Mutations in a nanobody modelled against a bacterial DUF427 domain-containing protein

The starting design was a 125-residue nanobody (VHH), set against a bacterial DUF427 domain-containing protein mainly through CDR3. All structures and outcomes here were computed by structure prediction and may differ from real binding.

Target: MRATFNGQTLAESDATVVVEGNHYFPPESVDWELLEATDTHTTCPWKGVASYWSVADAGPEAKDVAWAYPDPKDAAKEITNHVAFWRGVVVEP

Starting nanobody: QVQLVESGGGSVQAGGSLRLSCAASGYTSRINILGWFRQAPGKEREGVAALNTRDGSTYYADSVKGRFTVSLDNAKNTVYLQMNSLKPEDTALYYCAAKLAAYFSGLKAESFIYWGQGTQVTVSA

In silico complex, binder last:
Amino acid sequence: MRATFNGQTLAESDATVVVEGNHYFPPESVDWELLEATDTHTTCPWKGVASYWSVADAGPEAKDVAWAYPDPKDAAKEITNHVAFWRGVVVEP
Amino acid sequence: QVQLVESGGGSVQAGGSLRLSCAASGYTSRINILGWFRQAPGKEREGVAALNTRDGSTYYADSVKGRFTVSLDNAKNTVYLQMNSLKPEDTALYYCAAKLAAYFSGLKAESFIYWGQGTQVTVSA
Repeated sequence: MRATFNGQTLAESDATVVVEGNHYFPPESVDWELLEATDTHTTCPWKGVASYWSVADAGPEAKDVAWAYPDPKDAAKEITNHVAFWRGVVVEP
Repeated sequence: QVQLVESGGGSVQAGGSLRLSCAASGYTSRINILGWFRQAPGKEREGVAALNTRDGSTYYADSVKGRFTVSLDNAKNTVYLQMNSLKPEDTALYYCAAKLAAYFSGLKAESFIYWGQGTQVTVSA
């Protein structure tokens, strides 16, 4: 699996975990230099609190396009710190 | 990616002080939380203190509050742990750790992605 934004690879792994139709990339497969953490957080009843990242210096379409659960609830512990992507990020084999 | 190197550990008598340093290298501008953890022999690793690199806010375990101070030198990418009024129960291997998320959910080791090798602190009665 590969996650790209405007042709730039944000993450690539053959070890993604699929949860609710989303590919969760291992934290070591993510190019964290390209991501900037935001203050956005959301709460999932069974996964816990999601933290968000934008693609750095890439404008409003790049805001909050990545999320992860750094301290998930027990039911989601297998995706601890794994990163998922949406909106303008393309996720494909 | 990110490397963390602790220093400043050693032996001291109870009531004494030590300052630990953690030098960060790599893409350090993406680090949002820097934390100190410790592990005594036969015990689980526990959170000691943390600092938010964006707003400077700090967090302390109850057992060290008022005695330990965490601080950051942005120019050197170095976080410090000033440990005052040390007790024998503070004896442990002290680890520096980094979290890339901006949201602080507590001093839980599993939330931190990058870890140093640790520096030993020994406090004799």

Residues are numbered sequentially along each chain, without an antibody numbering scheme. In CDR3, L100 lay against target W32, A101 against W53, and Y103 against H41 and V49, while K99, K108, E110, S111 and I113 met the target loop residues P70, D71 and N81. From CDR1, Y27 and R30 reached target E33, and R54 of CDR2 paired with target D39. Each trial was compared with the parent sequence, the best design up to that point.

Trial 1 changed K to Y at position 108 and I to V at position 113, both in CDR3, and predicted binding was greatly reduced. K108 had formed a salt bridge with target D71, and I113 had rested on target N81. Tyrosine removed the charge and valine shortened the side chain, but the variant could not be placed reliably, leaving the cause open.

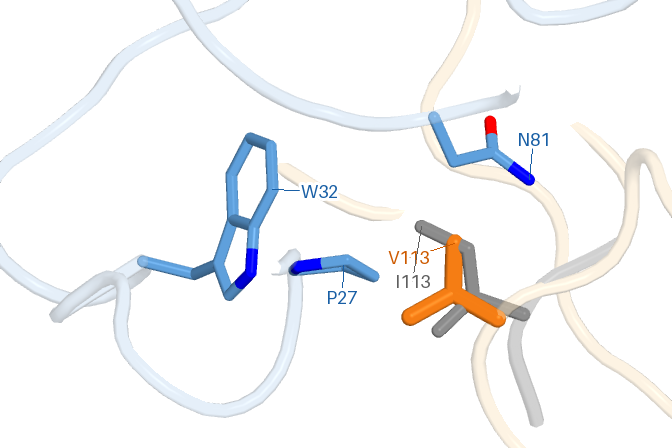
I to V at position 113 near target P27, W32 and N81, with the old side chain gray, the new one orange and target residues blue. Here and below, any dashes link polar atoms that lie close in one sampled model; some don't hold up in repeat predictions, and the text doesn't count them.

Trial 2, R to K at position 54 and I to L at position 113, ranked higher. K54 made no consistent contact, so the salt bridge to target D39 was lost. L113, however, reached target P27 and W32 as well as N81. Leucine branches farther from the backbone and may have fitted this largely nonpolar patch better, although neither mutation was tested alone. Both entered the parent sequence.

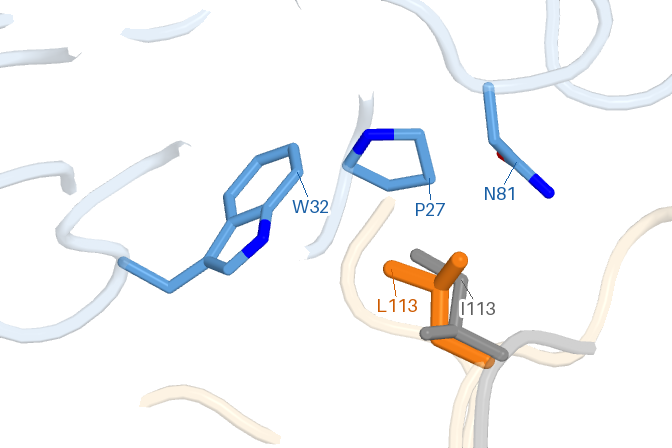
I to L at position 113, with target P27, W32 and N81.

Trial 3 combined S to R at position 105, E to N at position 110 and S to I at position 111, and the modelled interface deteriorated sharply. These CDR3 residues had respectively grazed target D71, hydrogen-bonded through the backbone to N81, and lain against P70. No dependable arrangement emerged; crowding from the enlarged serine positions was one possible reason.

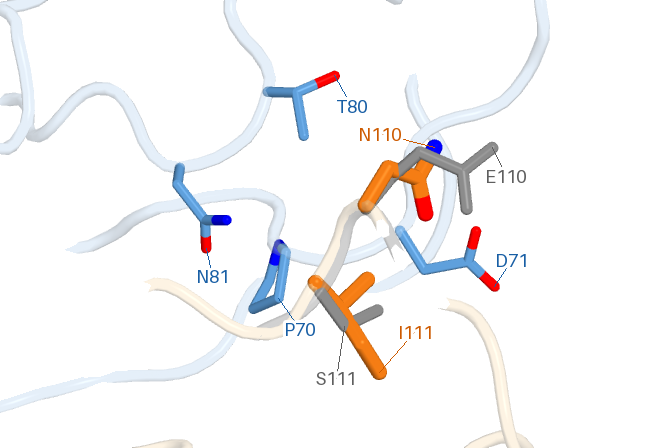
E to N at position 110 and S to I at position 111, overlaid on the parent pose by target P70, D71, T80 and N81.

In trial 4, Y to F at position 103 with K to D at position 108 was predicted to bind much worse. The ring that had covered target H41 and V49 lost its hydroxyl, and the lysine paired with target D71 became an acid. Charge repulsion was plausible, but the complex was too uncertain to show it.

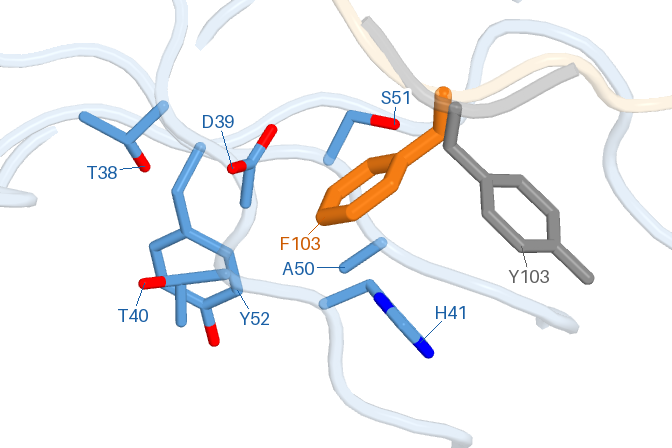
Y to F at position 103, overlaid on the parent pose near target D39, H41 and S51.

Trial 5 made a single mutation, K to I at position 108, and the modelled interface improved greatly. Isoleucine still lay against target D71 but could form no salt bridge. The ion pair was evidently dispensable, perhaps because exposed charges gain little by pairing in water, whereas a compact aliphatic group can pack with little loss of flexibility. I108 was carried forward.

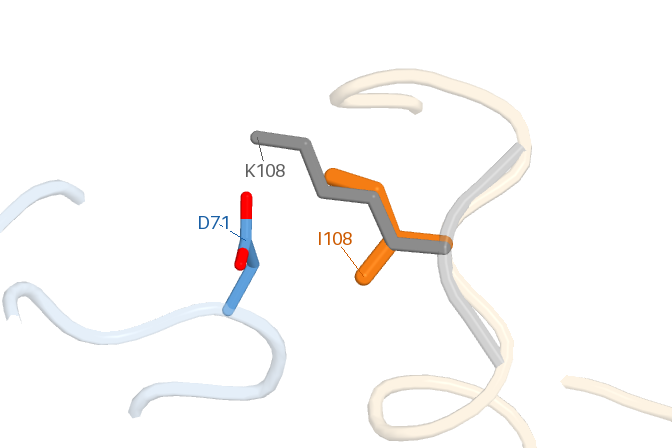
K to I at position 108, beside target D71.

Trial 6 introduced R to Q at position 30, L to R at position 100 and A to Y at position 101, and ranked far lower. R30 had hydrogen-bonded to the backbone of target E33 and L35, while L100 and A101 had sat on target W32 and W53. The new binding position was unresolved. Shorter reach at 30, or added charge and bulk against the tryptophans, could have been responsible.

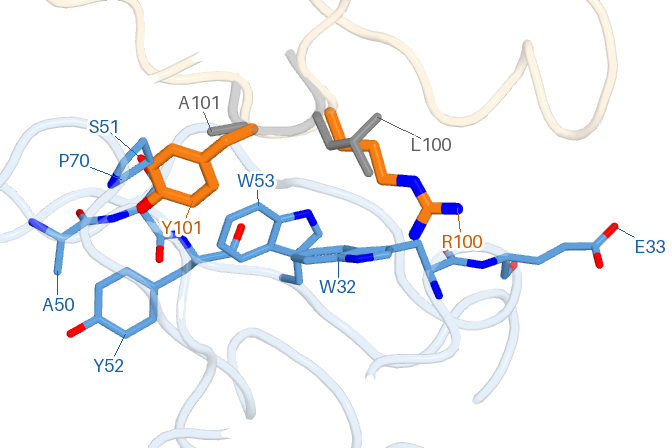
L to R at position 100 and A to Y at position 101, overlaid on the parent pose by target W32 and W53.

For trial 7, S to Q at position 105, L to V at position 113 and Y to K at position 114 were computed to be strongly unfavorable. S105 and Y114 had only brushed target D71 and W32, whereas L113 had spanned P27, W32 and N81. Valine may have been too short for that patch, though no reliable model was available to confirm it.

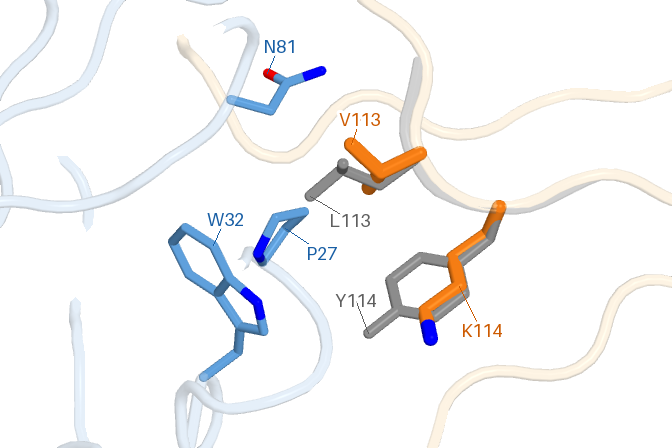
L to V at position 113 and Y to K at position 114, overlaid on the parent pose near target P27, W32 and N81.

Trial 8 changed Y to A at position 103, S to G at position 105 and S to R at position 111. Predicted binding was much reduced, and the placement became uncertain. The mutations removed the ring lying on target H41 and V49, probably loosened CDR3 near D71, and put a long cation where a small residue had met P70.

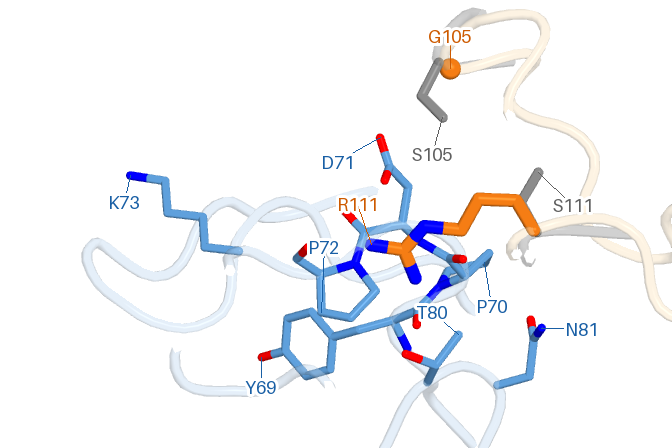
S to G at position 105 and S to R at position 111, overlaid on the parent pose near target P70, D71 and N81.

With R to Y at position 30 and Y to V at position 114, trial 9 ranked far lower and gave no trustworthy complex. Y114 had been marginal to target W32, but R30 had bonded to the backbone of target E33 and L35. Tyrosine cannot reproduce arginine's spread of hydrogen-bond donors, which made position 30 the likelier, though unproven, cause.

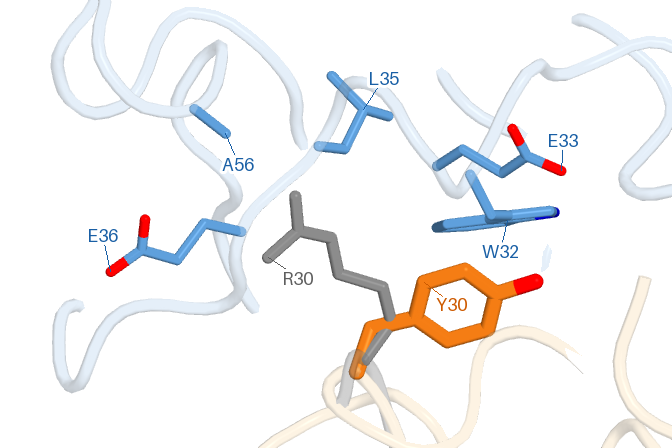
R to Y at position 30, with target W32, E33, L35 and E36.

Trial 10 combined K to L at position 99, I to V at position 108 and E to D at position 110, and predicted binding was improved. L99 largely withdrew from target P70, V108 stayed against D71, and D110 kept the backbone hydrogen bond to N81. The unchanged S111 gained hydrogen bonds, to the backbone of target P70 and from its own backbone to N81. The shorter side chains may together have let CDR3 settle more snugly. All three were retained.

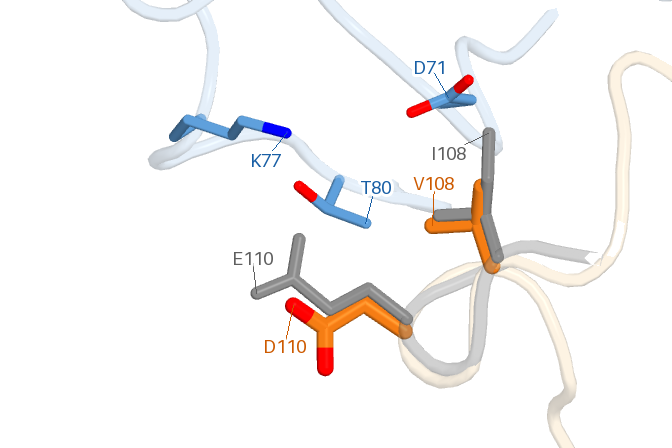
I to V at position 108 and E to D at position 110, with target D71, K77 and T80.

In trial 11, the modelled interface deteriorated markedly with S to R at position 105, V to D at position 108 and L to Y at position 113. S105 had by then been hydrogen-bonded to target D71, with V108 alongside. Losing that bond, placing an acid near D71, or overfilling the target patch at P27, W32 and N81 might each have contributed; the new contacts could not be established.

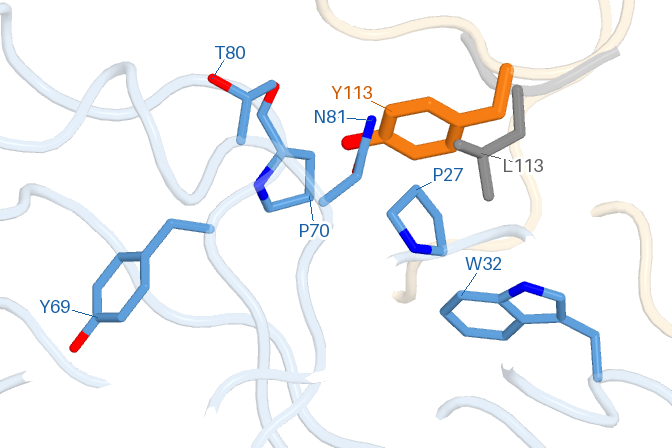
L to Y at position 113, overlaid on the parent pose by target P27, W32 and N81.

Trial 12, with A to T at position 101, A to L at position 102 and L to Q at position 113, was predicted to bind far worse. The alanines had lain on target W53 and at the edge of A37, T38 and D39. Larger residues may not have fitted there, and glutamine made the contact with target P27 and W32 polar. The docking remained ambiguous.

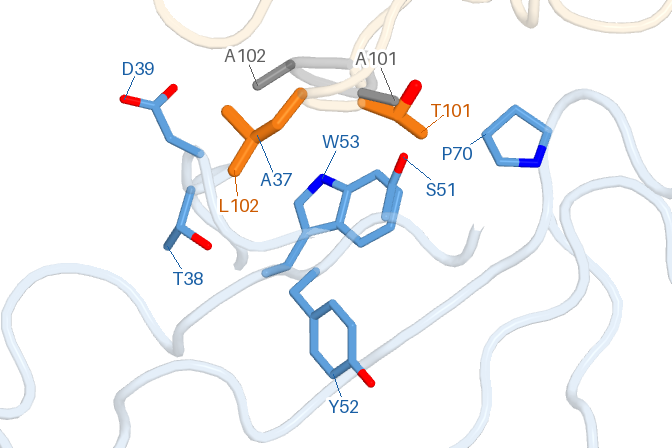
A to T at position 101 and A to L at position 102, overlaid on the parent pose near target A37, D39 and W53.

Trial 13 paired V to I at position 108 with S to T at position 111 and ranked far lower. I108 still met target D71. T111 touched target P70 and D71 and kept its backbone bond to N81, but lost the hydrogen bond to P70. Since isoleucine had been favorable earlier, threonine's extra methyl group was the more likely problem, although these modest contact changes did not fully explain so large a drop.

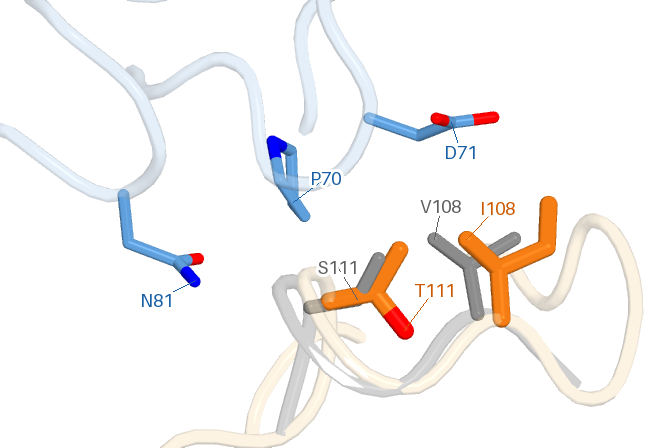
V to I at position 108 and S to T at position 111, with target P70, D71 and N81.

In trial 14, R to L at position 30, L to A at position 99 and Y to F at position 103 greatly reduced predicted binding, leaving no clear placement. Leucine could not supply the hydrogen bonds from R30 to target E33 and L35. Any cost of trimming L99, peripheral to target P70, or of removing the hydroxyl near H41 and V49 could not be separated from that loss.

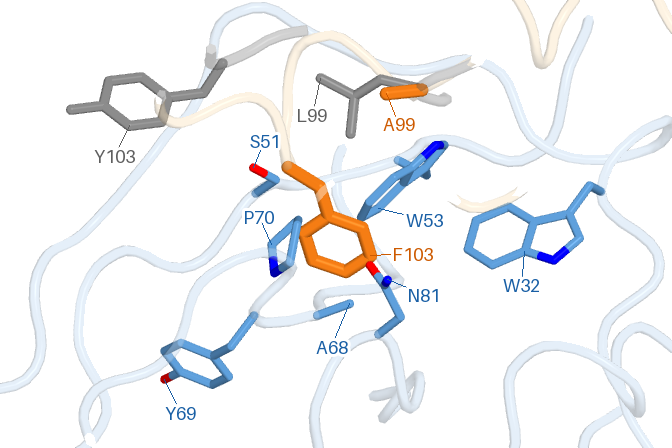
L to A at position 99 and Y to F at position 103, overlaid on the parent pose near target S51, W53 and P70.

Trial 15 changed A to P at position 101 and D to G at position 110, which was computed to be highly unfavorable. A101 had sat on target W53, and the backbone of D110 had bonded to target N81. Proline restricts a backbone and glycine frees it, so CDR3 may have changed shape, but the model was inconclusive.

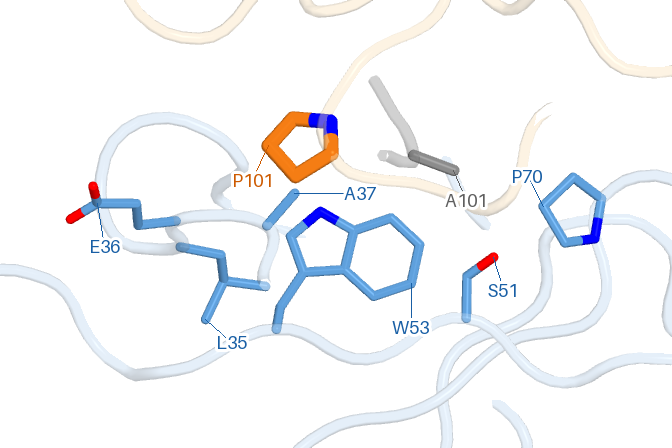
A to P at position 101, overlaid on the parent pose near target S51, W53 and P70.

The modelled interface deteriorated severely in trial 16, which made Y to R at position 27, N to G at position 32 and Y to R at position 103. The tyrosines had covered target W32 and E33, and H41 and V49, while N32 of CDR1 had skimmed target A37. No convincing complex formed, possibly because flexible cations were poor substitutes for those packing contacts.

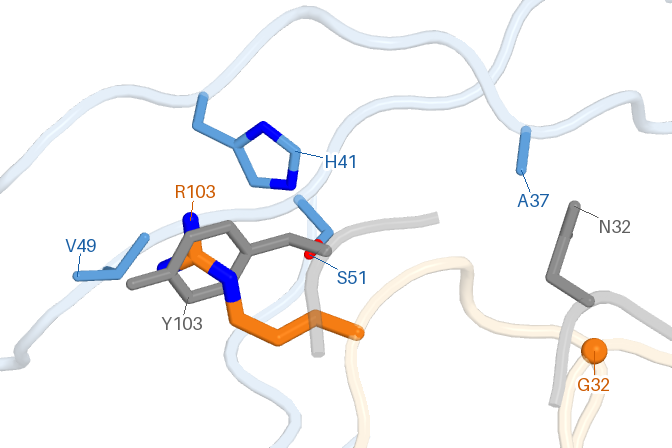
N to G at position 32 and Y to R at position 103, with target A37, H41, V49 and S51.

Trial 17, Y to V at position 27 and Y to F at position 114, was predicted to bind better. V27 kept contact with target E33 but left W32, to which F114 remained marginal. Framework residue Q1 now lay against target W32 and hydrogen-bonded to the backbone of V30 and W32. The smaller residue at 27 may have made room for it, though the mutations were not separated. Both were kept.

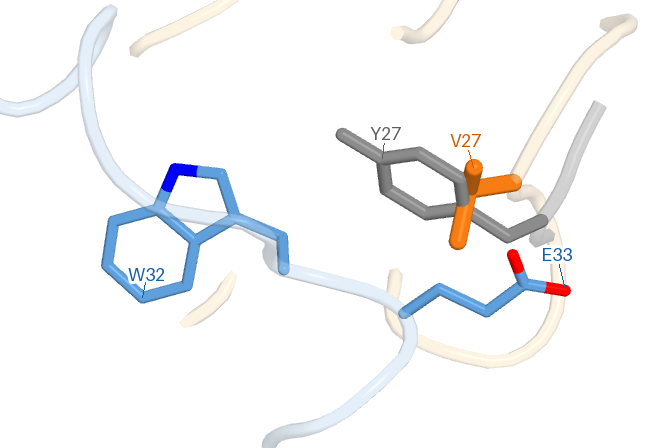
Y to V at position 27, with target W32 and E33.

The trial 17 design was the best overall, ranking far higher than the start with a confidently modelled interface. It carried V27, K54, L99, V108, D110, L113 and F114.

Final nanobody: QVQLVESGGGSVQAGGSLRLSCAASGVTSRINILGWFRQAPGKEREGVAALNTKDGSTYYADSVKGRFTVSLDNAKNTVYLQMNSLKPEDTALYYCAALLAAYFSGLVADSFLFWGQGTQVTVSA

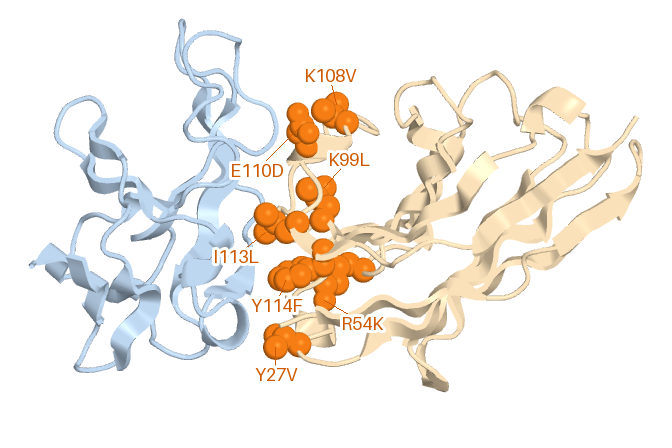
The final complex, with the target pale blue, the nanobody pale orange and side chains that differ from the start as orange spheres.

Overall, the predictions favored compact packing and backbone hydrogen bonds over the original salt bridges. The clearest preference was for a small aliphatic residue, isoleucine or valine, at binder position 108 against target D71. The best design also placed leucines at 100 and 113 around target W32, alanine at 101 on W53, and tyrosine at 103 on H41 and V49. Its polar anchors were R30 to the backbone of target E33 and L35, S105 to D71, S111 to P70, the backbone of 110 and 111 to N81, and Q1 to V30 and W32, with a small residue nearby at 27. The predictions argued against an acid or aromatic ring at 108, added bulk at 101, 105 or 111, replacement of R30 or Y103, and a shorter, polar or aromatic residue at 113. These cautions all came from combined mutations and are less certain for any single position.